The target is a response regulator receiver domain-containing protein from Alphaproteobacteria: MALIGHQPIASGSSELKGTHILLVEDSWQLGNAMKRLLRLLGADVSGPAATIADAERLIAEDTPDVGIIDINLRDGERSNDLIDRLHELCIPVLVVTGYSTVSLPPGKAEAILTKPVRAETLLATLRPILNRQKER

The starting binder is a nanobody (VHH) of 120 residues: QLQLVESGGGLVQAGGSLRLSCTASGRSNVMGWFRQGPGKEREFVARIRWPSGSTYYADSVKGRFTISRDNAKNTLYLQMNSLKSEDTAVYYCAAADGGLGLEPEDYDSWGKGTRVTVSS

The predicted pose of the binder on its target:
């Protein structure tokens, strides 16, 4: 199976235990697959939020440790305002995109991943983001 | 290293409540509570991360305990409700600059502990 939610979990368990992740994705199939993967890795997941309004509501209910934001929302909404909001809250952002290049000001996103997103790549990207403050 | 001083421990009846405090000499981005019961290893109770304010609880205390922090006073709290005899332990405050905060090895600074005894 080539879909993210159908990939085998790599050895090791609960790598994201204790992590609260905001997931913004308007594809029901992809969003649920990503949520399932993140939960299998031990994370608490808010979302998937299909709109910026739902994402803002979820942030207000429970502030996340990291936001995973798909910038290609189907209803035409732009994720840049949400990314700016998260940046103002000092919440690191991982951008997911169907494009090979995204137009973001430098320093707004901690990392940018191109779809399809492999589980190993997602984990390898998230771990340094979650530990970055300790090294400073 | 931060200096961490716990207070608020004592004897309480099962079903009762108690609030622990931990005053820190400075700021940190991860603070947590651990406990060590008689003859047991030190175990995770709860932790809070900054700036998000994200909390995480051990399954055994979820819904009964609440971790919070007063940033102006550099004080960490643990509100413990619906206490059970198995909550009897020495409770330790811990702090670190970063990381997930779920294991004792994640923490750089520790308090001396405050004893909580829950009688039946």
């Amino acid at each position: 199976m080539a879909l993210i939610g159908h990939q085998p979990i790599a050895s090791g368990s609960s790598e994201l235990k204790g992590t609260h992740i905001l997931l913004v994705e308007d594809s029901w199939q992809l969003g649920n697959a990503m949520k399932r993967l993140l939960r299998l890795l031990g994370a608490d997941v808010s979302g998937p939020a299909a709109t910026i309004a739902d994402a803002e509501r979820l942030i207000a209910e429970d502030t996340p440790d990291v936001g995973i934001i798909d910038i290609n929302l189907r209803d035409g909404e732009r994720s840049n305002d949400l990314i700016d909001r998260l940046h103002e809250l000092c919440i690191p952002v991982l951008v997911v995109t169907g494009y090979s290049t995204v137009s973001l000001p430098p320093g707004k996103a901690e990392a940018i991943l191109t779809k399809p997103v492999r589980a190993e790549t997602l984990l390898a990207t998230l771990r340094p983001i979650l530990n970055r403050q300790k090294e400073r | 290293q931060l200096q961490l001083v716990e207070s608020g421990g004592g004897l309480v009846q099962a079903g009762g409540s108690l609030r622990l405090s931990c005053t820190a000499s400075g700021r940190s981005n991860v603070m947590g509570w651990f406990r060590q019961g008689p003859g047991k290893e030190r175990e995770f109770v709860a932790r809070i991360r900054w700036p998000s304010g994200s909390t995480y609880y051990a399954d055994s205390v979820k819904g009964r305990f609440t971790i919070s922090r007063d940033n102006a006073k550099n004080t960490l709290y643990l509100q413990m409700n619906s206490l059970k005899s198995e909550d009897t332990a020495v409770y330790y405050c811990a702090a670190a600059d970063g990381g997930l905060g779920l294991e004792p090895e994640d923490y750089d600074s520790w308090g001396k502990g405050t004893r909580v005894t829950v009688s039946s």

The site consists mostly of loops, flanked by helix and strand residues. It includes the target's Lys17 to Thr19, Thr63 to Asp65, Leu89 to Ile91, and the stretch from Leu130 to Glu135 near the C-terminus. Both chains are numbered sequentially, with no antibody numbering scheme. All structures and binding effects described here are computed, and none is measured.

Each mutant is compared with the template, the best design so far. We begin with the starting nanobody, which the prediction cannot place reliably on the target.

G98Y, in the binder's CDR3 loop, scores below the template. Tyrosine puts a large ring where glycine leaves the backbone flexible, but neither version has a dependable pose, so contacts cannot explain the loss. The template keeps Gly98.

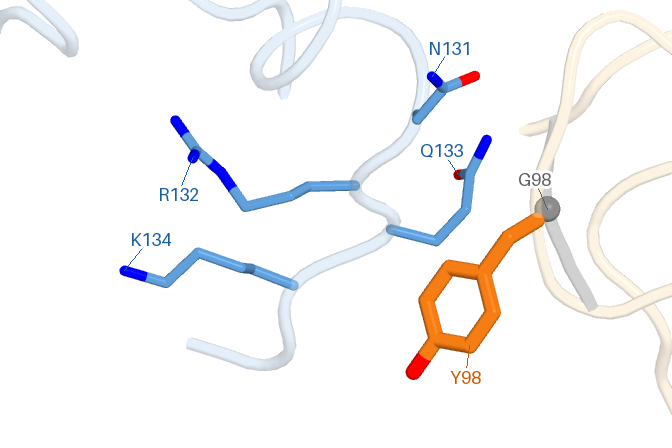
G98Y near target Asn131 to Lys134, with the old residue in gray, the new side chain in orange and the target's residues in blue. Each close-up shows one of several predicted models, with close polar atoms joined by dashes; some don't hold up in repeat predictions, and the text doesn't count them.

L102I, also in CDR3, is predicted to be helpful. The nanobody now takes a defined position, with Ile102 resting against the target's Lys17 and Gly18. Isoleucine is the same size as leucine but branches closer to the backbone, a shape that may fit this loop better. This mutant becomes the template.

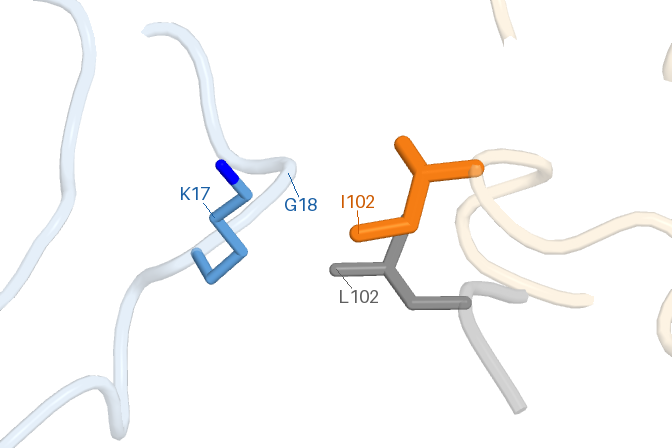
L102I beside target Lys17 and Gly18.

With P51W, in CDR2, predicted binding is far weaker. Pro51 lies against target Cys90, whereas the tryptophan mutant cannot be placed with confidence. The indole may be too bulky for the space, or the loop may need proline's restricted backbone. Pro51 stays.

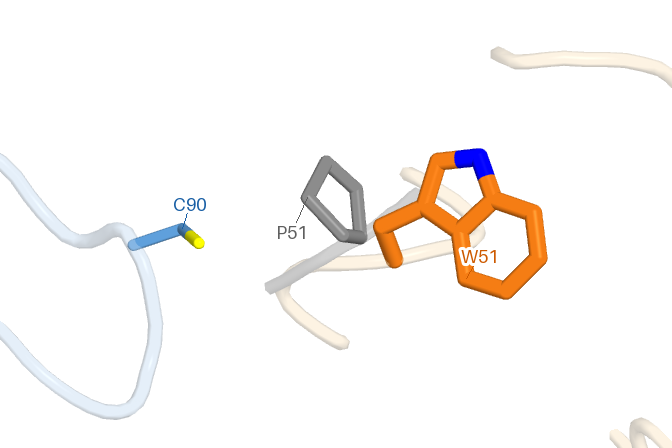
P51W laid onto the template's pose, next to target Cys90.

G53Y in CDR2 and G98Y in CDR3 together come out ahead in the prediction. Binder residue 53 only grazes target Thr63, before and after. Residue 98 trades a faint contact with target Arg136 for equally faint ones with Gln133 and Lys134. These contacts explain little, and neither mutation can be credited alone. Notice, though, that G98Y scored below the starting design by itself, so context may matter. Both tyrosines enter the template.

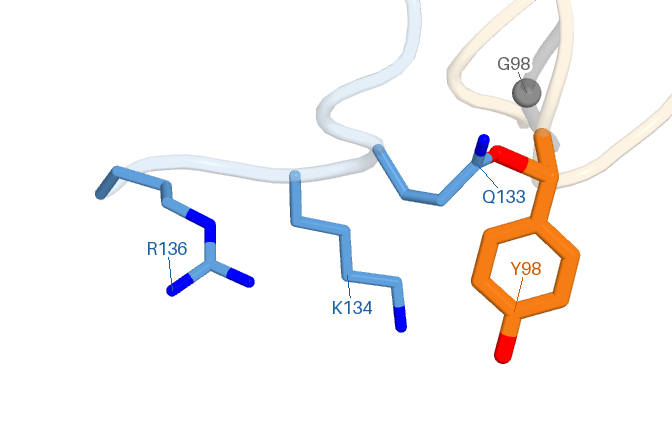
G98Y with target Gln133, Lys134 and Arg136.

For Y56A, at the end of CDR2, the predicted effect is strongly negative. Tyr56 hydrogen-bonds to the backbone of target Gly18 and lies against Gly18, Thr19 and Asp44. Alanine offers neither the hydroxyl nor the broad ring, which probably explains why the mutant has no reliable pose. The template is unchanged.

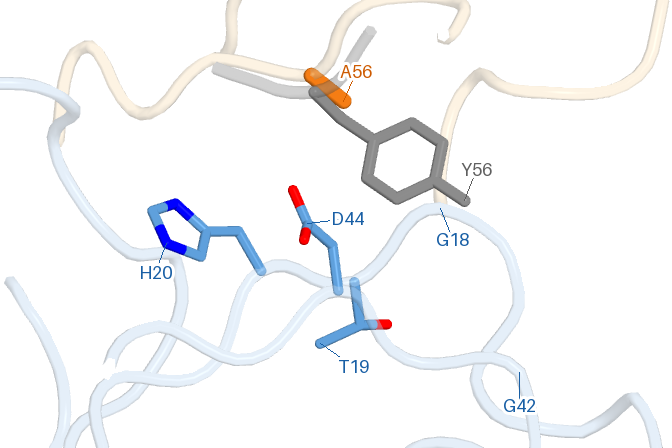
Y56A among target Gly18, Thr19, His20 and Asp44.

V30I in CDR1, combined with E105S in CDR3, scores level with the template. Neither position keeps a contact with the target in either form, so the added methyl group and the lost charge appear to fall outside the interface. The pair is not adopted.

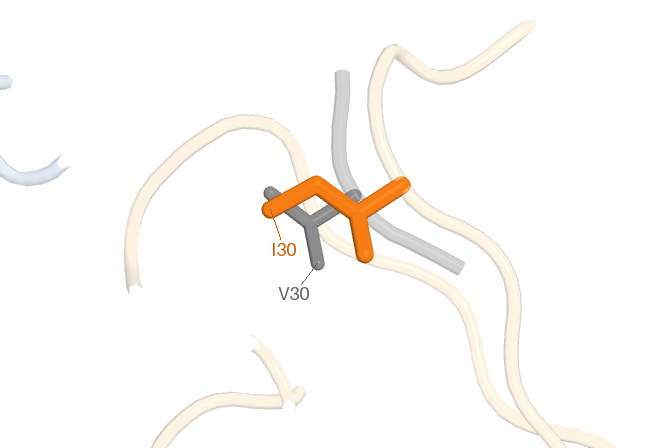
V30I, with no target residue near enough to draw.

The double mutant T55Y and Y56H falls far behind in the prediction. In the template, the backbone of Thr55 hydrogen-bonds to target His20 and to the backbone of target Thr63, while Tyr56 covers the target's Gly18 region. The mutant finds no settled position. Histidine may be too short to replace tyrosine, or a ring at 55 may disturb the backbone bonds. Both mutations are dropped.

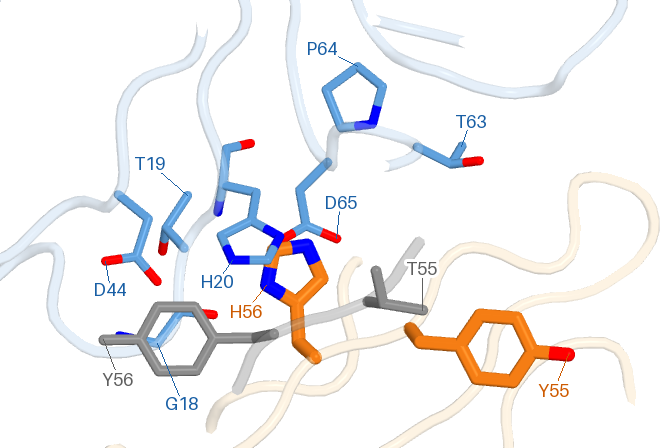
T55Y and Y56H with target Gly18, His20, Asp44 and Thr63.

V30I alone is predicted to be harmless, with no real gain. Like valine, the larger isoleucine makes no lasting contact with the target, and the template keeps Val30.

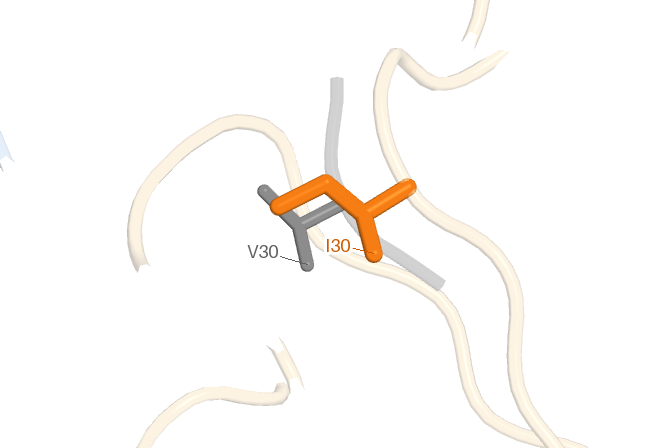
V30I in close-up, with no target residue in drawing range.

S54K, Y56N and Y98T together score far below the template. Ser54 nestles against the target's Thr63, Pro64 and Asp65 and hydrogen-bonds to Asp65. Lysine would complement that acid in charge but may be too long for the spot. The mutant also gives up the Tyr56 ring and the light contacts of Tyr98, so its uncertain placement has several possible causes. It is set aside.

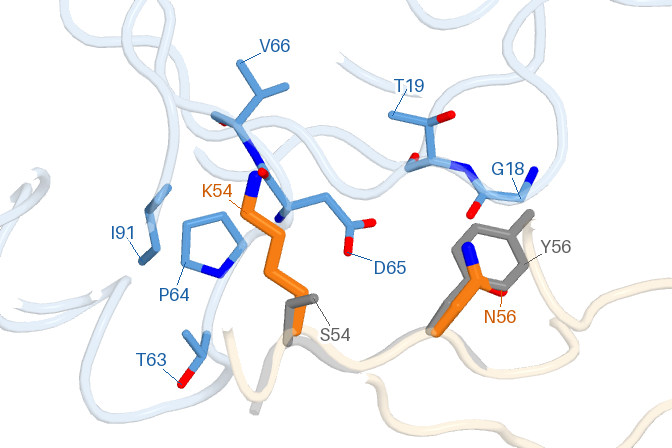
S54K and Y56N laid onto the template's pose, near target Gly18, Thr19 and Thr63 to Asp65.

L100R with I102L, both in CDR3, is predicted to be very harmful. Leu100 brushes target Lys17, Gly18 and Thr19, and Ile102 sits against Lys17 and Gly18; after the change, no pose is dependable. Undoing the helpful L102I is a likely contributor, and an arginine near target Lys17 might add charge repulsion. The template stands.

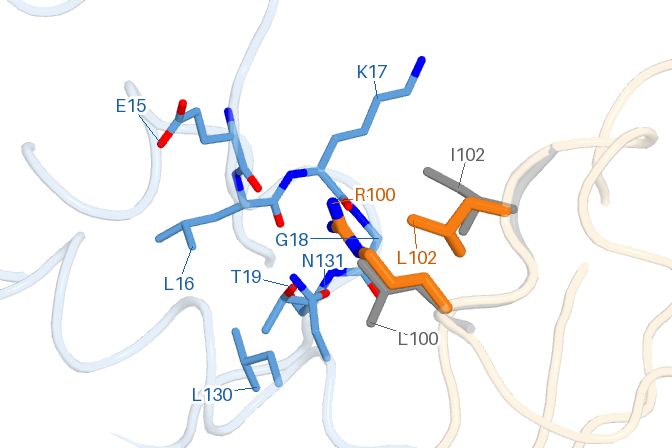
L100R and I102L laid onto the template's pose, with target Lys17 to Thr19, Leu130 and Asn131.

Combining P51S, D97P and Y98G makes predicted binding much weaker. The mutant loses the proline that meets target Cys90 and the tyrosine that skims target Gln133 and Lys134, and its position becomes uncertain. Asp97 has no persistent contact, but proline there could reshape CDR3. Each mutation alters backbone freedom, so the cause cannot be singled out, and none is kept.

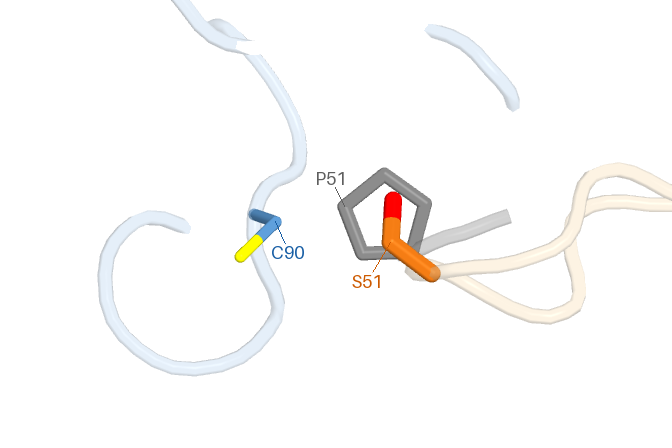
P51S laid onto the template's pose, beside target Cys90.

The predicted effect of E105S by itself is neutral. Neither glutamate nor serine engages the target steadily, which suggests that this charge matters little to the interface. Glu105 remains.

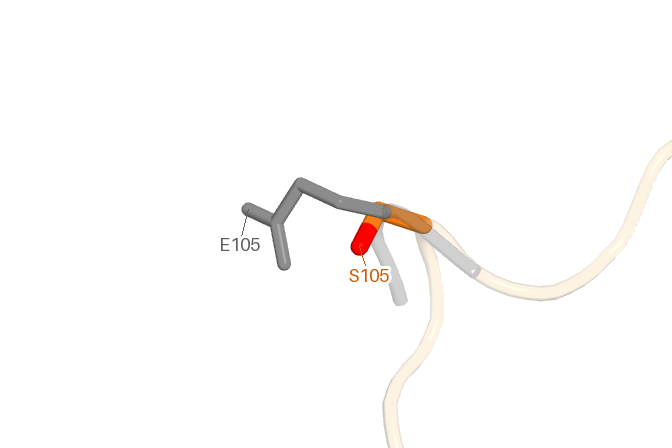
E105S, with no target residue close enough to show.

A mutant carrying N29D, P51W and S54N comes out far behind in the prediction. Asn29 has no stable target contact in this template, whereas Pro51 meets target Cys90 and Ser54 bonds to target Asp65. P51W alone cost an earlier template its defined pose and may be doing the same here, so we learn little about the other two mutations. All are discarded.

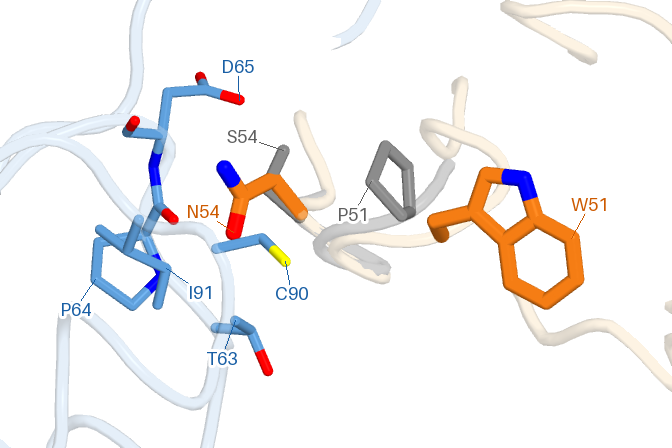
S54N and P51W laid onto the template's pose, with target Thr63 to Asp65, Cys90 and Ile91.

V30I, W50I and Y53G together score above the template. None of the new residues holds a contact with the target, and of the old ones only Tyr53 grazed it, at Thr63. The interface changes elsewhere. Binder Asn29 now lies against target Gln133, and binder Arg49 meets target Asp65 and hydrogen-bonds to the backbone of target Leu130. In exchange, Ser54 leaves target Pro64, and Thr55 loses its backbone hydrogen bonds.

Removing two aromatic rings may let CDR2 settle differently, although their effects are not separated, and V30I was neutral alone. All three mutations pass into the template.

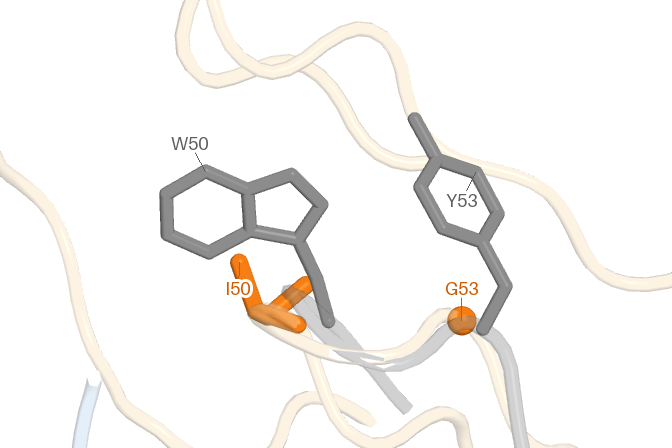
Y53G and W50I, with no target residue near enough to draw.

Y98R has a strongly negative predicted effect. In the current template, Tyr98 rests on target Arg132. Arginine lies against target Gln133 instead, and binder Leu100 loses its contact with target Thr19. An aromatic ring is a good partner for arginine, whereas a second positive charge may be pushed away. Tyr98 is retained.

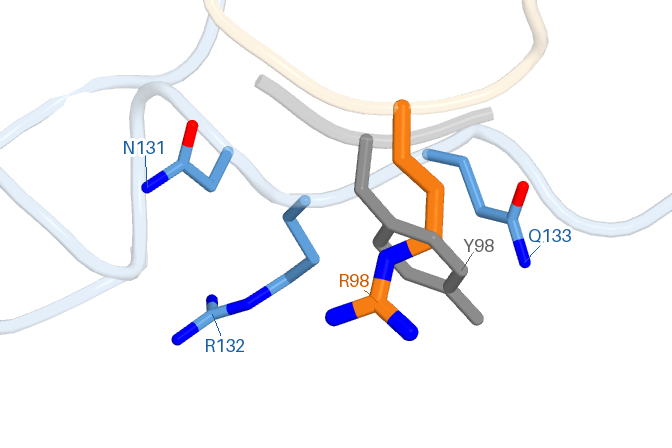
Y98R beside target Asn131, Arg132 and Gln133.

With S52F in CDR2 and G99N in CDR3, predicted binding is far weaker. Ser52 sits against target Cys90, and Gly99 forms a main-chain hydrogen bond with the backbone of target Asn131. The mutant has no trustworthy pose. Both close approaches may depend on small residues, though either mutation could account for the loss. Neither is carried forward.

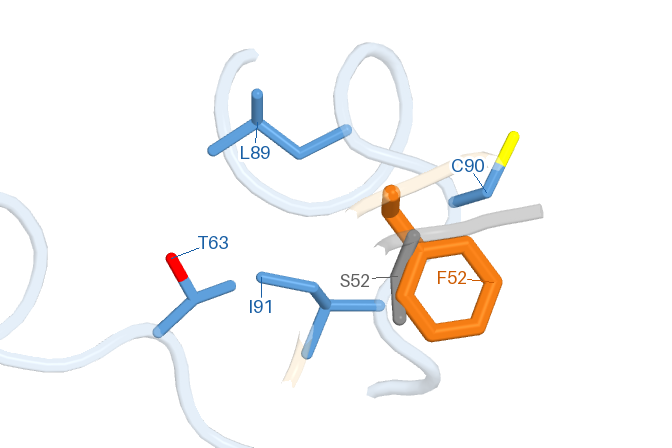
S52F with target Thr63, Leu89, Cys90 and Ile91.

N29L, Y98G and L100R are jointly predicted to be very harmful. Leu29 touches target Gln133 and Lys134 but cannot make asparagine's hydrogen bond to the Gln133 backbone. The binder shifts: residue 98 leaves target Arg132, and residue 100 leaves target Thr19 and Leu130 to form a salt bridge with target Asp62. Binder Asp97 gains a contact with target Lys134, while Arg49 loses its bond to target Leu130. The new salt bridge apparently cannot repay these losses, and the template stays.

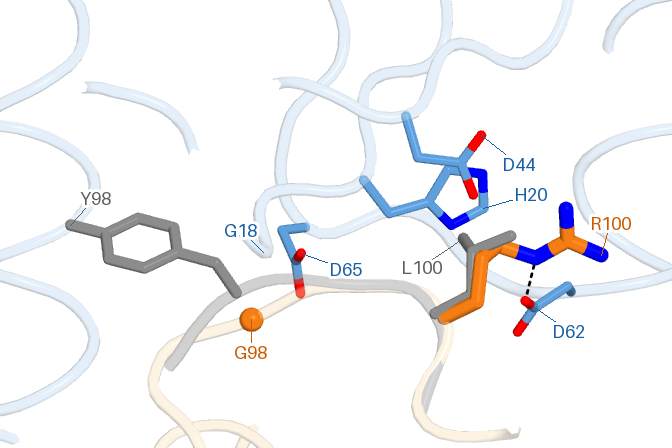
L100R and Y98G, with the template laid onto the mutant's pose, near target Gly18, Asp62 and Asp65.

Y98D, L100F and I102T, all in CDR3, score far below the template. Tyr98 on target Arg132, Leu100 on target Thr19 and Leu130, and Ile102 on target Lys17 and Gly18 are replaced at once, and the pose is no longer defined. Aspartate could in principle pair with arginine, but the shape and nonpolar surface of this loop may matter more. The mutant is not kept.

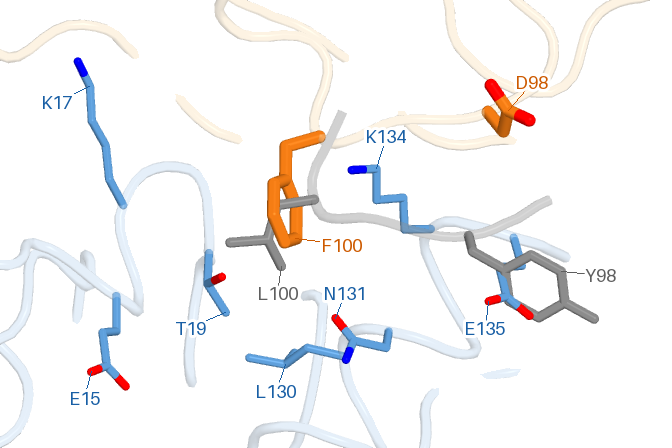
L100F and Y98D with target Lys17, Thr19, Leu130, Asn131 and Lys134.

The best design overall carries V30I, W50I, G98Y and L102I. It scores far above the starting nanobody and has a confidently predicted interface. Its sequence is: QLQLVESGGGLVQAGGSLRLSCTASGRSNIMGWFRQGPGKEREFVARIRIPSGSTYYADSVKGRFTISRDNAKNTLYLQMNSLKSEDTAVYYCAAADYGLGIEPEDYDSWGKGTRVTVSS

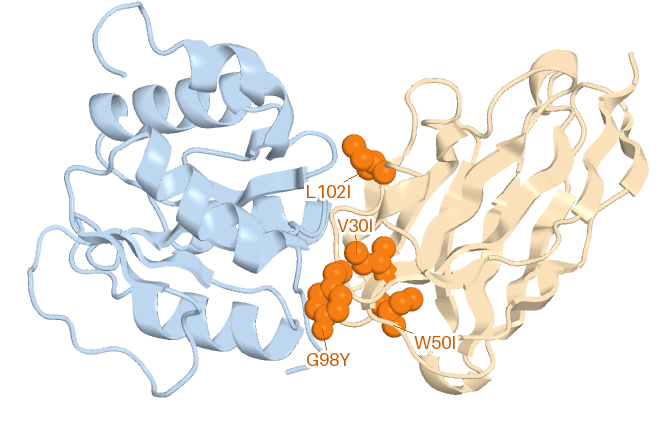
The whole final complex, with the target in pale blue, the binder in pale orange and the side chains that differ from the start as orange spheres.

Against this target, the predictions favor a CDR3 that presents uncharged, well-fitted side chains. It needs a beta-branched isoleucine at 102 against target Lys17 and Gly18, and an aromatic tyrosine at 98 against target Arg132. Between them, Leu100 covers target Thr19 and Leu130, and Gly99 bonds to the backbone of target Asn131, although these two binder positions were only changed in combinations.

In and around CDR2, the predictions favor compact residues: Pro51 and Ser52 at target Cys90, and Ser54 as a hydrogen-bond partner for target Asp65. They also favor tyrosine at 56, whose remaining contact in the final model is with target Gly18. Single mutations support Pro51 and Tyr56, while the evidence for the serines is less direct.

Polar contacts complete the modelled interface. Binder Arg47 and Arg49 form salt bridges with target Asp65 and hydrogen-bond to the target backbone at Gly18 and Leu130, respectively. Binder Arg27 pairs with target Glu135, and binder Asn29 bonds to the backbone of target Gln133. The arginines were never mutated, so their value is inferred from the structure alone.

The predictions argue against tryptophan at 51, loss of the ring at 56 and arginine at 98, and more tentatively against larger residues at 52, 54, 99 and 100. They tolerate the changes tried at 30 and 105, which make no steady contact, and they favor the combination that leaves 50 and 53 without aromatic rings.